Student: The target is small ribosomal subunit protein uS3 from Clostridium perfringens.

Target sequence: MGQKVHPHGLRVGVIKDWDAKWYADKKNFADNLIEDQQIRKFIKKELFSAGIAKIEIERSAKRVKLNIHTAKPGVIIGKGGSGIERLKASLKNIIAEKNVLINIVEVKNAETNAQLMAENIAAQLEKRISFRRAMKQTIQRAMKAGTLGVKTACSGRLGGAEIARTEQYNEGTIPLQTIRADIDYGFAEADTTYGKIGVKVWVYNGEVLPTKKVEKKEEANA

Starting minibinder: DDPDKDFEELLKKLINAKSIEEMFELVEKFLIKIMQDGEDGVSVSNSQYQFLKTLYYKLEELLQ

Computed backbone of the complex, before any changes:
Amino acid sequence: MGQKVHPHGLRVGVIKDWDAKWYADKKNFADNLIEDQQIRKFIKKELFSAGIAKIEIERSAKRVKLNIHTAKPGVIIGKGGSGIERLKASLKNIIAEKNVLINIVEVKNAETNAQLMAENIAAQLEKRISFRRAMKQTIQRAMKAGTLGVKTACSGRLGGAEIARTEQYNEGTIPLQTIRADIDYGFAEADTTYGKIGVKVWVYNGEVLPTKKVEKKEEANA
Amino acid sequence: DDPDKDFEELLKKLINAKSIEEMFELVEKFLIKIMQDGEDGVSVSNSQYQFLKTLYYKLEELLQ
């Protein structure tokens, strides 16, 4: 009797029910991923001068809330909120038939934010500043600002060299093999006359804290 | 490195995954590669990284 009623069947039955829900929601999952990517791309392009550190997207029912972390909130908000109203109007063309809420969060220390650091290095490379100087100065400023560890890496025709290579510099402690470590990561590209240079930055801000939630045991298995 | 290409390949695998456990393993392996800067590494945007970290923790909750 190849029935679904065994001891393992109960556990498999729960997994099977989840798999059926996953298949049913698969189109929405893919559509949401595509929409999220379009939102992030648009915001990074339009608000690049404000220094976008990250964009958090929260979805519920028919609502999309964007938390935009920026070095320069005033640039995004604009005089009398005119900038934020223009941003909201533009996003409605991407986020069809959903309410859009925008929250602007100021980044306290841009010098230890990995994405902003990567963009700064890339901008210096585009101005033909030495890649070594750009990388090491960025590390020094981050360490002075109190981070526990910083790693920078540039890949491409560094210094105009004929052969592409990767060079890296780091300082402090960076447990890159630990996914739970609080590692901030950034990536930017520099468009140079010799081609593109990829810039990666990793910033370590502290150890992973175990989740201490007494409320995690809110229910026994039903 | 083309950050969209590696991320798009991962998305295809995630869409075709047969279980939460398979999705978790795919995301975990990819996050490890993001932390590498050599031949074995991958490049993604900051936004793609943040999405994957969020997905990692969500999948972890579902597996517990």

All structures and binding effects here are computed by a model rather than measured.

What do the binder mutations S47E and Y49F do?

Tutor: Predicted affinity is about the same, so the starting design remains the current lead. E47 adds a salt bridge to target K44 and a hydrogen bond to the backbone of target I55. F49, lacking a hydroxyl, loses the bond to target I183, so the effects may cancel.

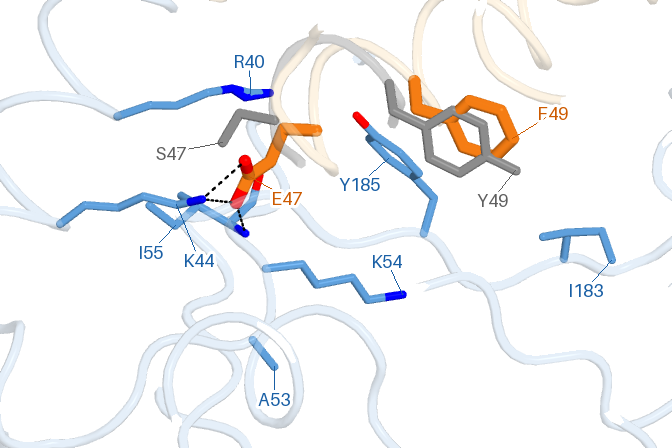
S47E and Y49F near target K44, I55 and I183, with old side chains gray, new ones orange and target residues blue. Only one of the repeated predictions is pictured each time, with dashes for its possible hydrogen bonds; the description keeps to bonds found in a majority of the models.

Student: What about Q48E with K58F?

Tutor: This candidate ranks worse. E48 stays marginal, while F58 gains contact with target F29. Elsewhere, binder D4 loses its salt bridge to target K41, which may contribute.

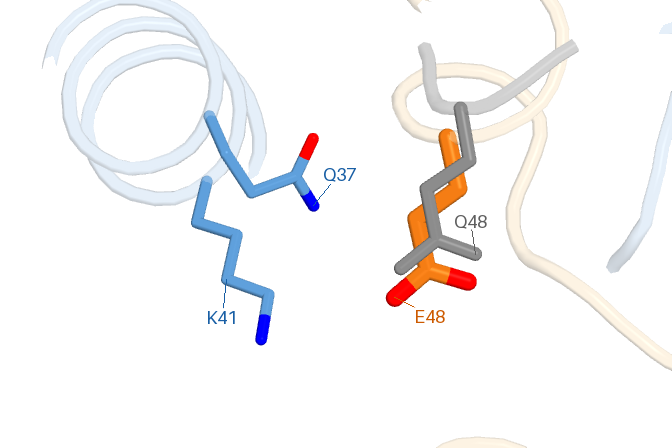
Q48E beside target Q37 and K41.

Student: And I15Q with S47E?

Tutor: The ranking hardly moves. Q15 keeps the backbone hydrogen bond to target K26 but leaves target A30. This time E47 only rests against target R40, as serine does.

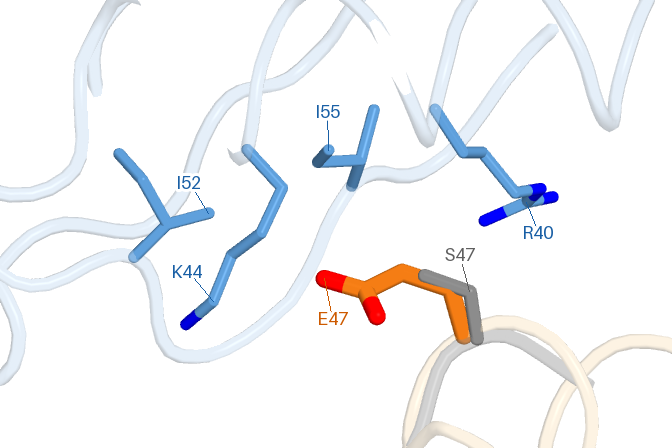
S47E near target R40 and K44.

Student: How do A17V, L31Y, M35I and F51L fare?

Tutor: Predicted affinity is essentially unchanged. V17 and Y31 make fuller contact with target W22 and I179, respectively. However, I35 loses target W202, and L51 trades target L33 for D36 and R40, so hydrophobic gains and losses may balance.

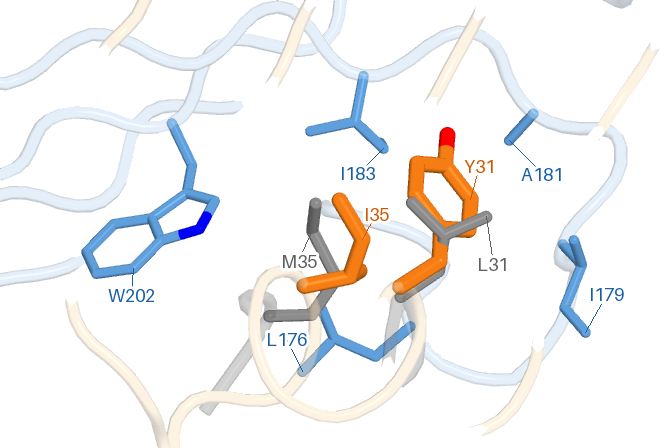
M35I and L31Y among target L176, I179, I183 and W202.

Student: What happens with I15Q, D37Y, N46I and S47V?

Tutor: The candidate is predicted to bind far more weakly. Its placement is too uncertain to describe new contacts. Removing polar side chains that meet target K151, Y185 and R40 could matter, but no single mutation can be blamed.

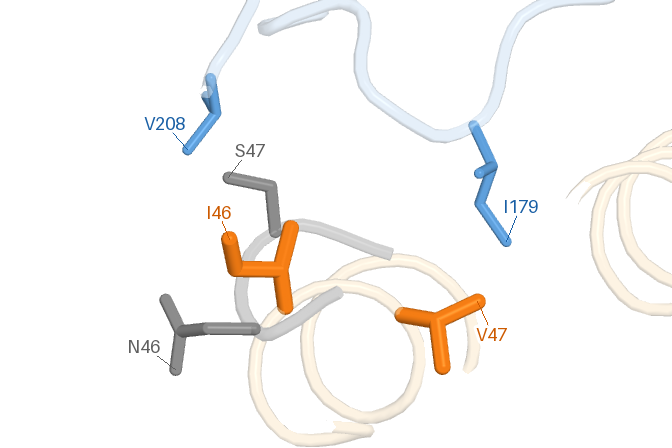
N46I and S47V, with the old binder overlaid on the new pose, near target I179 and V208.

Student: How about L14V, Q36K, K53R and K58F?

Tutor: Predicted affinity increases slightly, making this the current lead. R53 forms a salt bridge with target D182 and a hydrogen bond to the backbone of target I183, where lysine only grazes the surface. K36 makes a backbone hydrogen bond with target K200, F58 meets target W18, and V14 has no lasting contact. The credit belongs to the set.

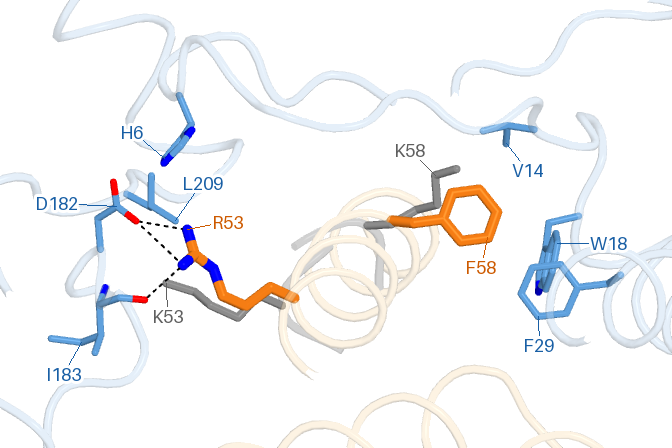
K53R and K58F with target W18, D182 and I183.

Student: What do K36Q and Y57D do to that lead?

Tutor: They are expected to reduce affinity. Q36 gives up the bond to target K200, and D57 loses tyrosine's contact with target L209. A short, charged side chain probably suits that hydrophobic neighbor poorly.

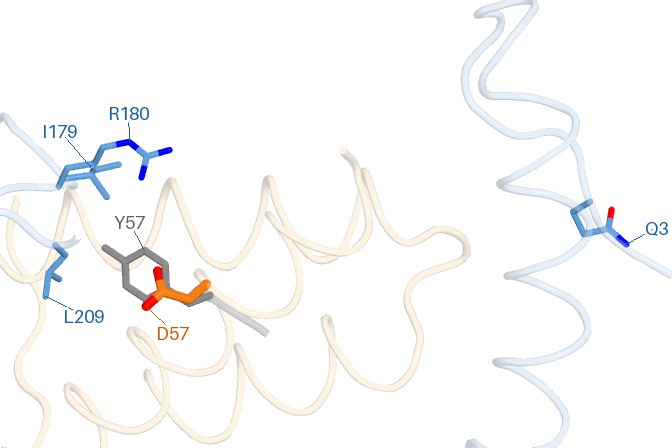
Y57D near target R180 and L209.

Student: And Q50D with Y57F?

Tutor: This candidate is predicted to bind more tightly and becomes the current lead. F57 lies against target R180 instead of L209, plausibly because aromatic rings pack well on arginine. Position 50, previously free, just brushes target K54. Either mutation could be responsible.

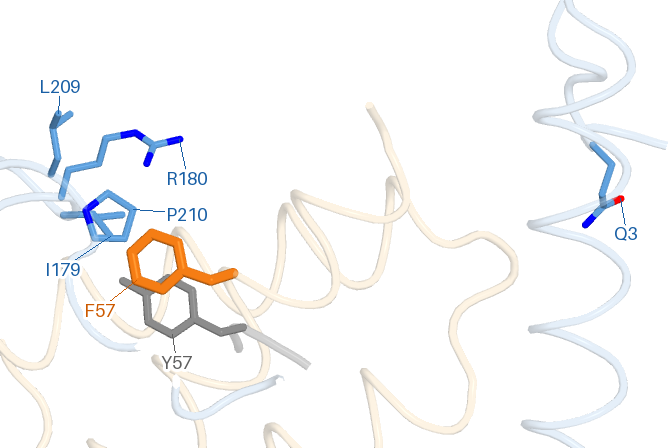
Y57F beside target R180 and L209.

Student: What comes of L10T, I34V, S43T and L62E?

Tutor: Predicted affinity is lower. V34 preserves isoleucine's contacts, and T43 adds a hydrogen bond to target K200. But E62 leaves target W18 for the backbone of target G2, and binder I20 also loses that tryptophan. Position 10 has no stable target contact either way, though threonine might weaken its helix.

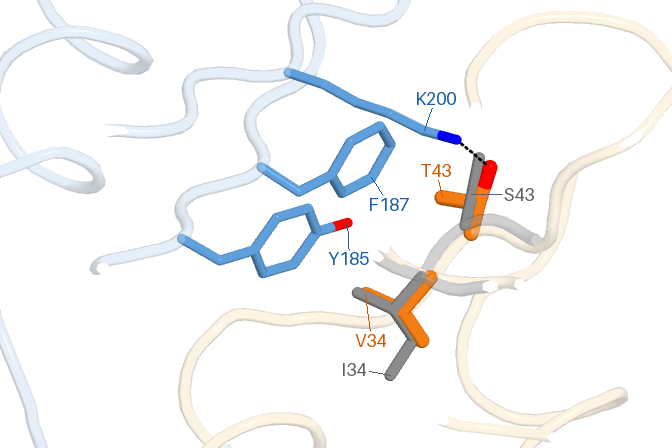
S43T and I34V with target Y185, F187 and K200.

Student: Suppose L62E comes with I15K?

Tutor: The candidate ranks about level with the current lead. The binder shifts, K15 lets go of target K26, and E62 swaps target W18 for a salt bridge with R11. That pairing may offset lost packing on target W18, W22 and L33.

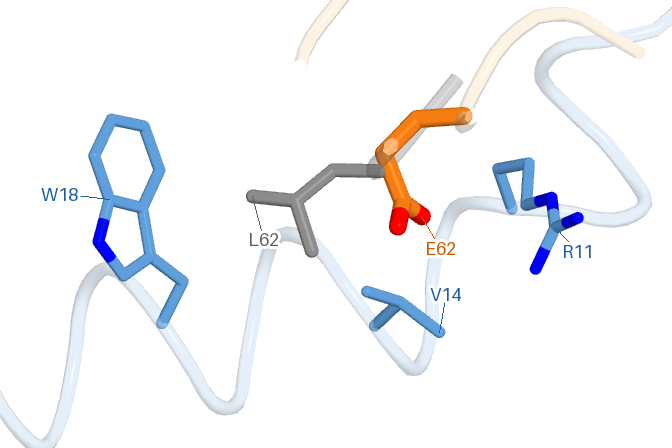
L62E near target R11 and W18.

Student: What about R53V and L62Q?

Tutor: Predicted affinity decreases sharply. In the current lead, R53 donates hydrogen bonds to the backbone of target I179 and A181, which valine's side chain cannot do. Q62 also loses target W18, and the binder moves. Both losses may contribute.

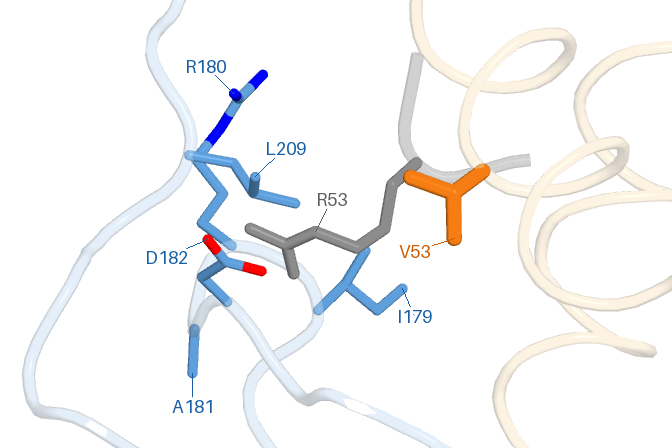
R53V near target I179, A181 and L209.

Student: How does I34V with S47D compare?

Tutor: It ranks worse, although D47 forms salt bridges with target R40 and K44, where serine contacts only R40. V34 loses the backbone hydrogen bond to target W202, and binder M35 slips off target I183. Valine retains that bond in another candidate, so the loss seems to depend on context.

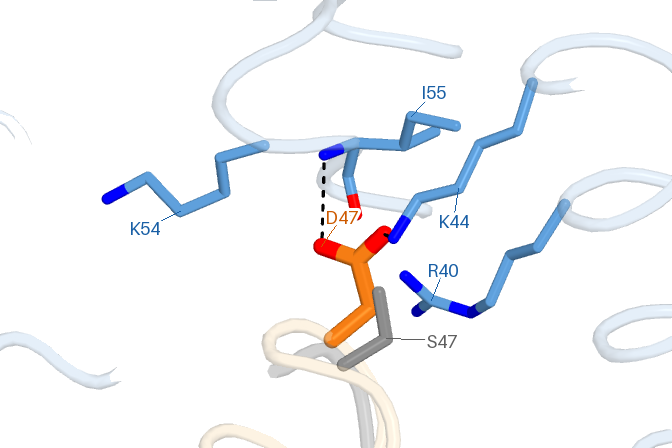
S47D with target R40, K44 and I55.

Student: And D50Q, F57Y, F58K and L62I?

Tutor: This combination is predicted to bind more weakly. Q50 touches target A222, Y57 adds hydrogen bonds to the backbone of target I179 and R180, and I62 retains target W18. K58 loses the ring's contact with that tryptophan, a possible cost, but the contacts give no clear explanation.

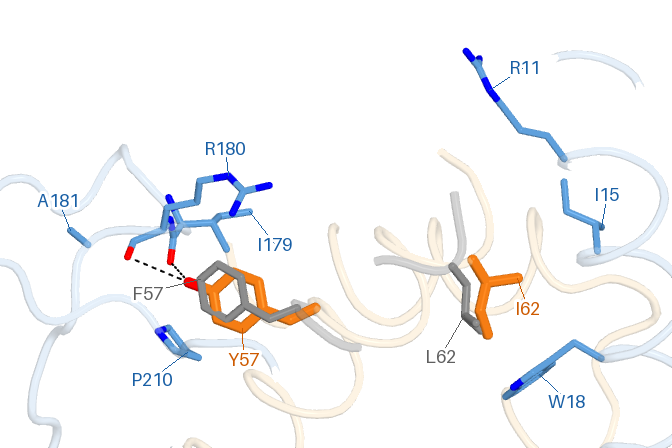
F57Y and L62I with target W18, I179 and R180.

Student: What is the effect of P3L, I20F, D37I and E61R?

Tutor: Predicted affinity decreases. The binder repositions, with L3 leaving target F187 and F20 moving from target W18 to W22 and Y23. I37 replaces the salt bridge to target K151 with packing. R61 removes a likely repulsion from target E215, apparently without making up for the rest.

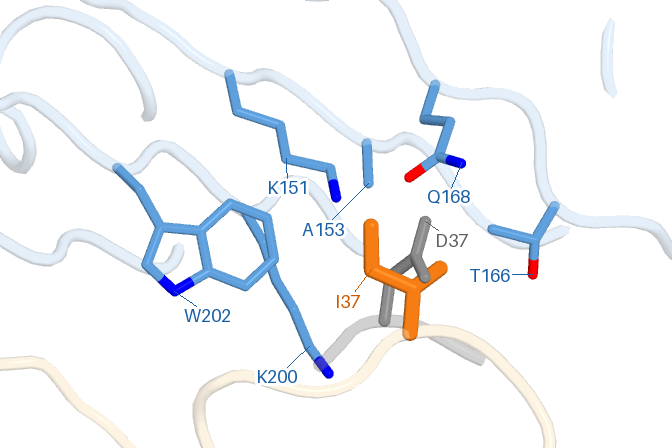
D37I among target K151, A153, Q168 and W202.

Student: What about I34V, D37A, S43T and S47D?

Tutor: Predicted affinity is higher, and this becomes the current lead. D47 pairs with target R40 and K44 and bonds to the backbone of target I55. T43 adds a hydrogen bond to target K200, and V34 keeps its contacts. A37 gives up the salt bridge to target K151 and only skims the surface.

Since I34V with S47D alone ranks worse, adding D37A and S43T makes the difference. Perhaps a smaller residue at 37 lets the loop settle, but those two effects are not separated.

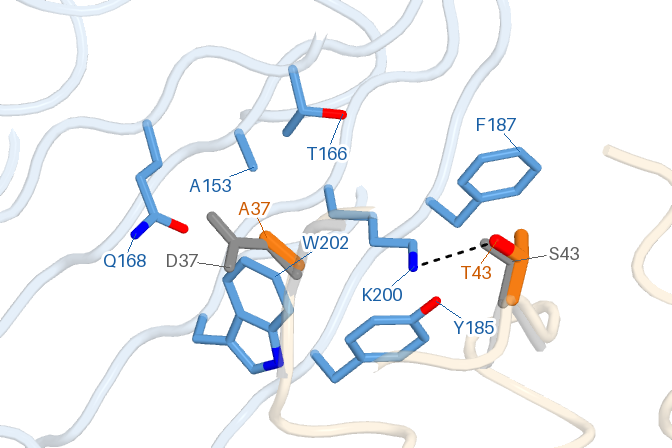
D37A and S43T near target Q168, F187, K200 and W202.

Student: How do I15K, E21Q, A37P and Y56F fare?

Tutor: They leave predicted affinity much the same and are not kept. P37 sits closer to target Q168 and W202, F56 adds target R180, and position 21 stays free. Against that, K15 loses target F29, and binder I20 leaves target W18 as the pose changes.

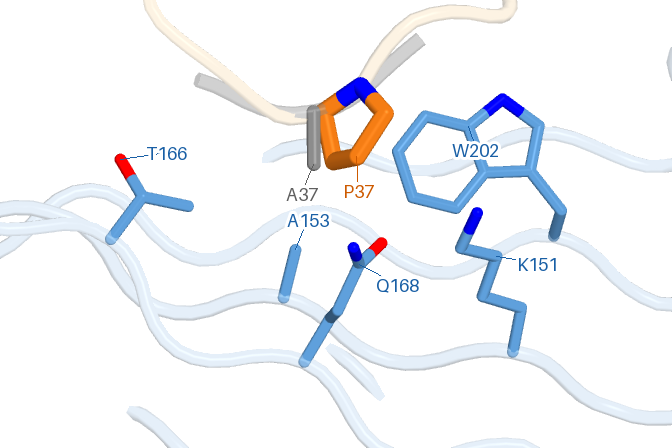
A37P beside target Q168 and W202.

Student: Which design is best overall?

Tutor: The current lead, carrying L14V, I34V, Q36K, D37A, S43T, S47D, Q50D, K53R, Y57F and K58F. It ranks far better than the start, and its interface is predicted with confidence.

Final sequence: DDPDKDFEELLKKVINAKSIEEMFELVEKFLIKVMKAGEDGVTVSNDQYDFLRTLYFFLEELLQ

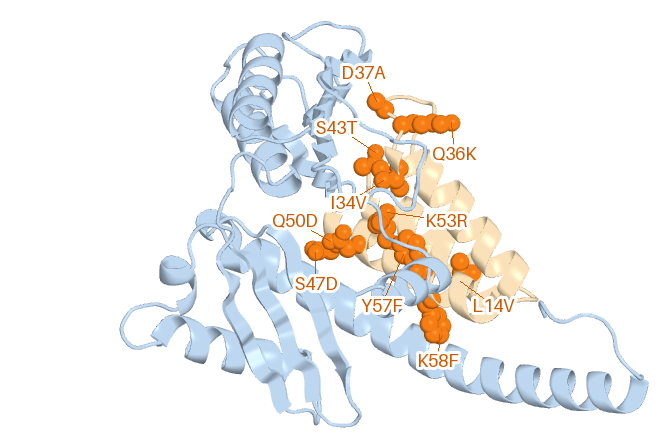
The final complex, with the target pale blue, the binder pale orange and mutated side chains as orange spheres.

Student: So what does this target want from a binder?

Tutor: The predictions favor hydrophobic packing held in place by hydrogen bonds. Binder L11, I15, I20, M23 and F51 cover target W18, W22, F29 and L33, while binder M35 reaches target L176, I183 and W202. Binder V34, V42 and V44 make backbone hydrogen bonds with target W202, K200 and Y185, respectively.

Around these, the favored binder has aspartate at 47 for target R40 and K44, threonine at 43 for target K200, and a small residue at 37. Donors at 49 and 53, tyrosine and arginine, engage the target backbone, and aromatic rings at 56 and 57 cover target I179 and R180. Binder D4 and E60 add salt bridges to target K41 and R180.

The predictions disfavor combinations that remove R53, put aspartate at 57 or place a bulky residue at 37, and most candidates that lose contact with target W18 rank worse. Because every candidate changes several residues, these preferences apply to combinations, and an extra salt bridge alone does not guarantee higher predicted affinity.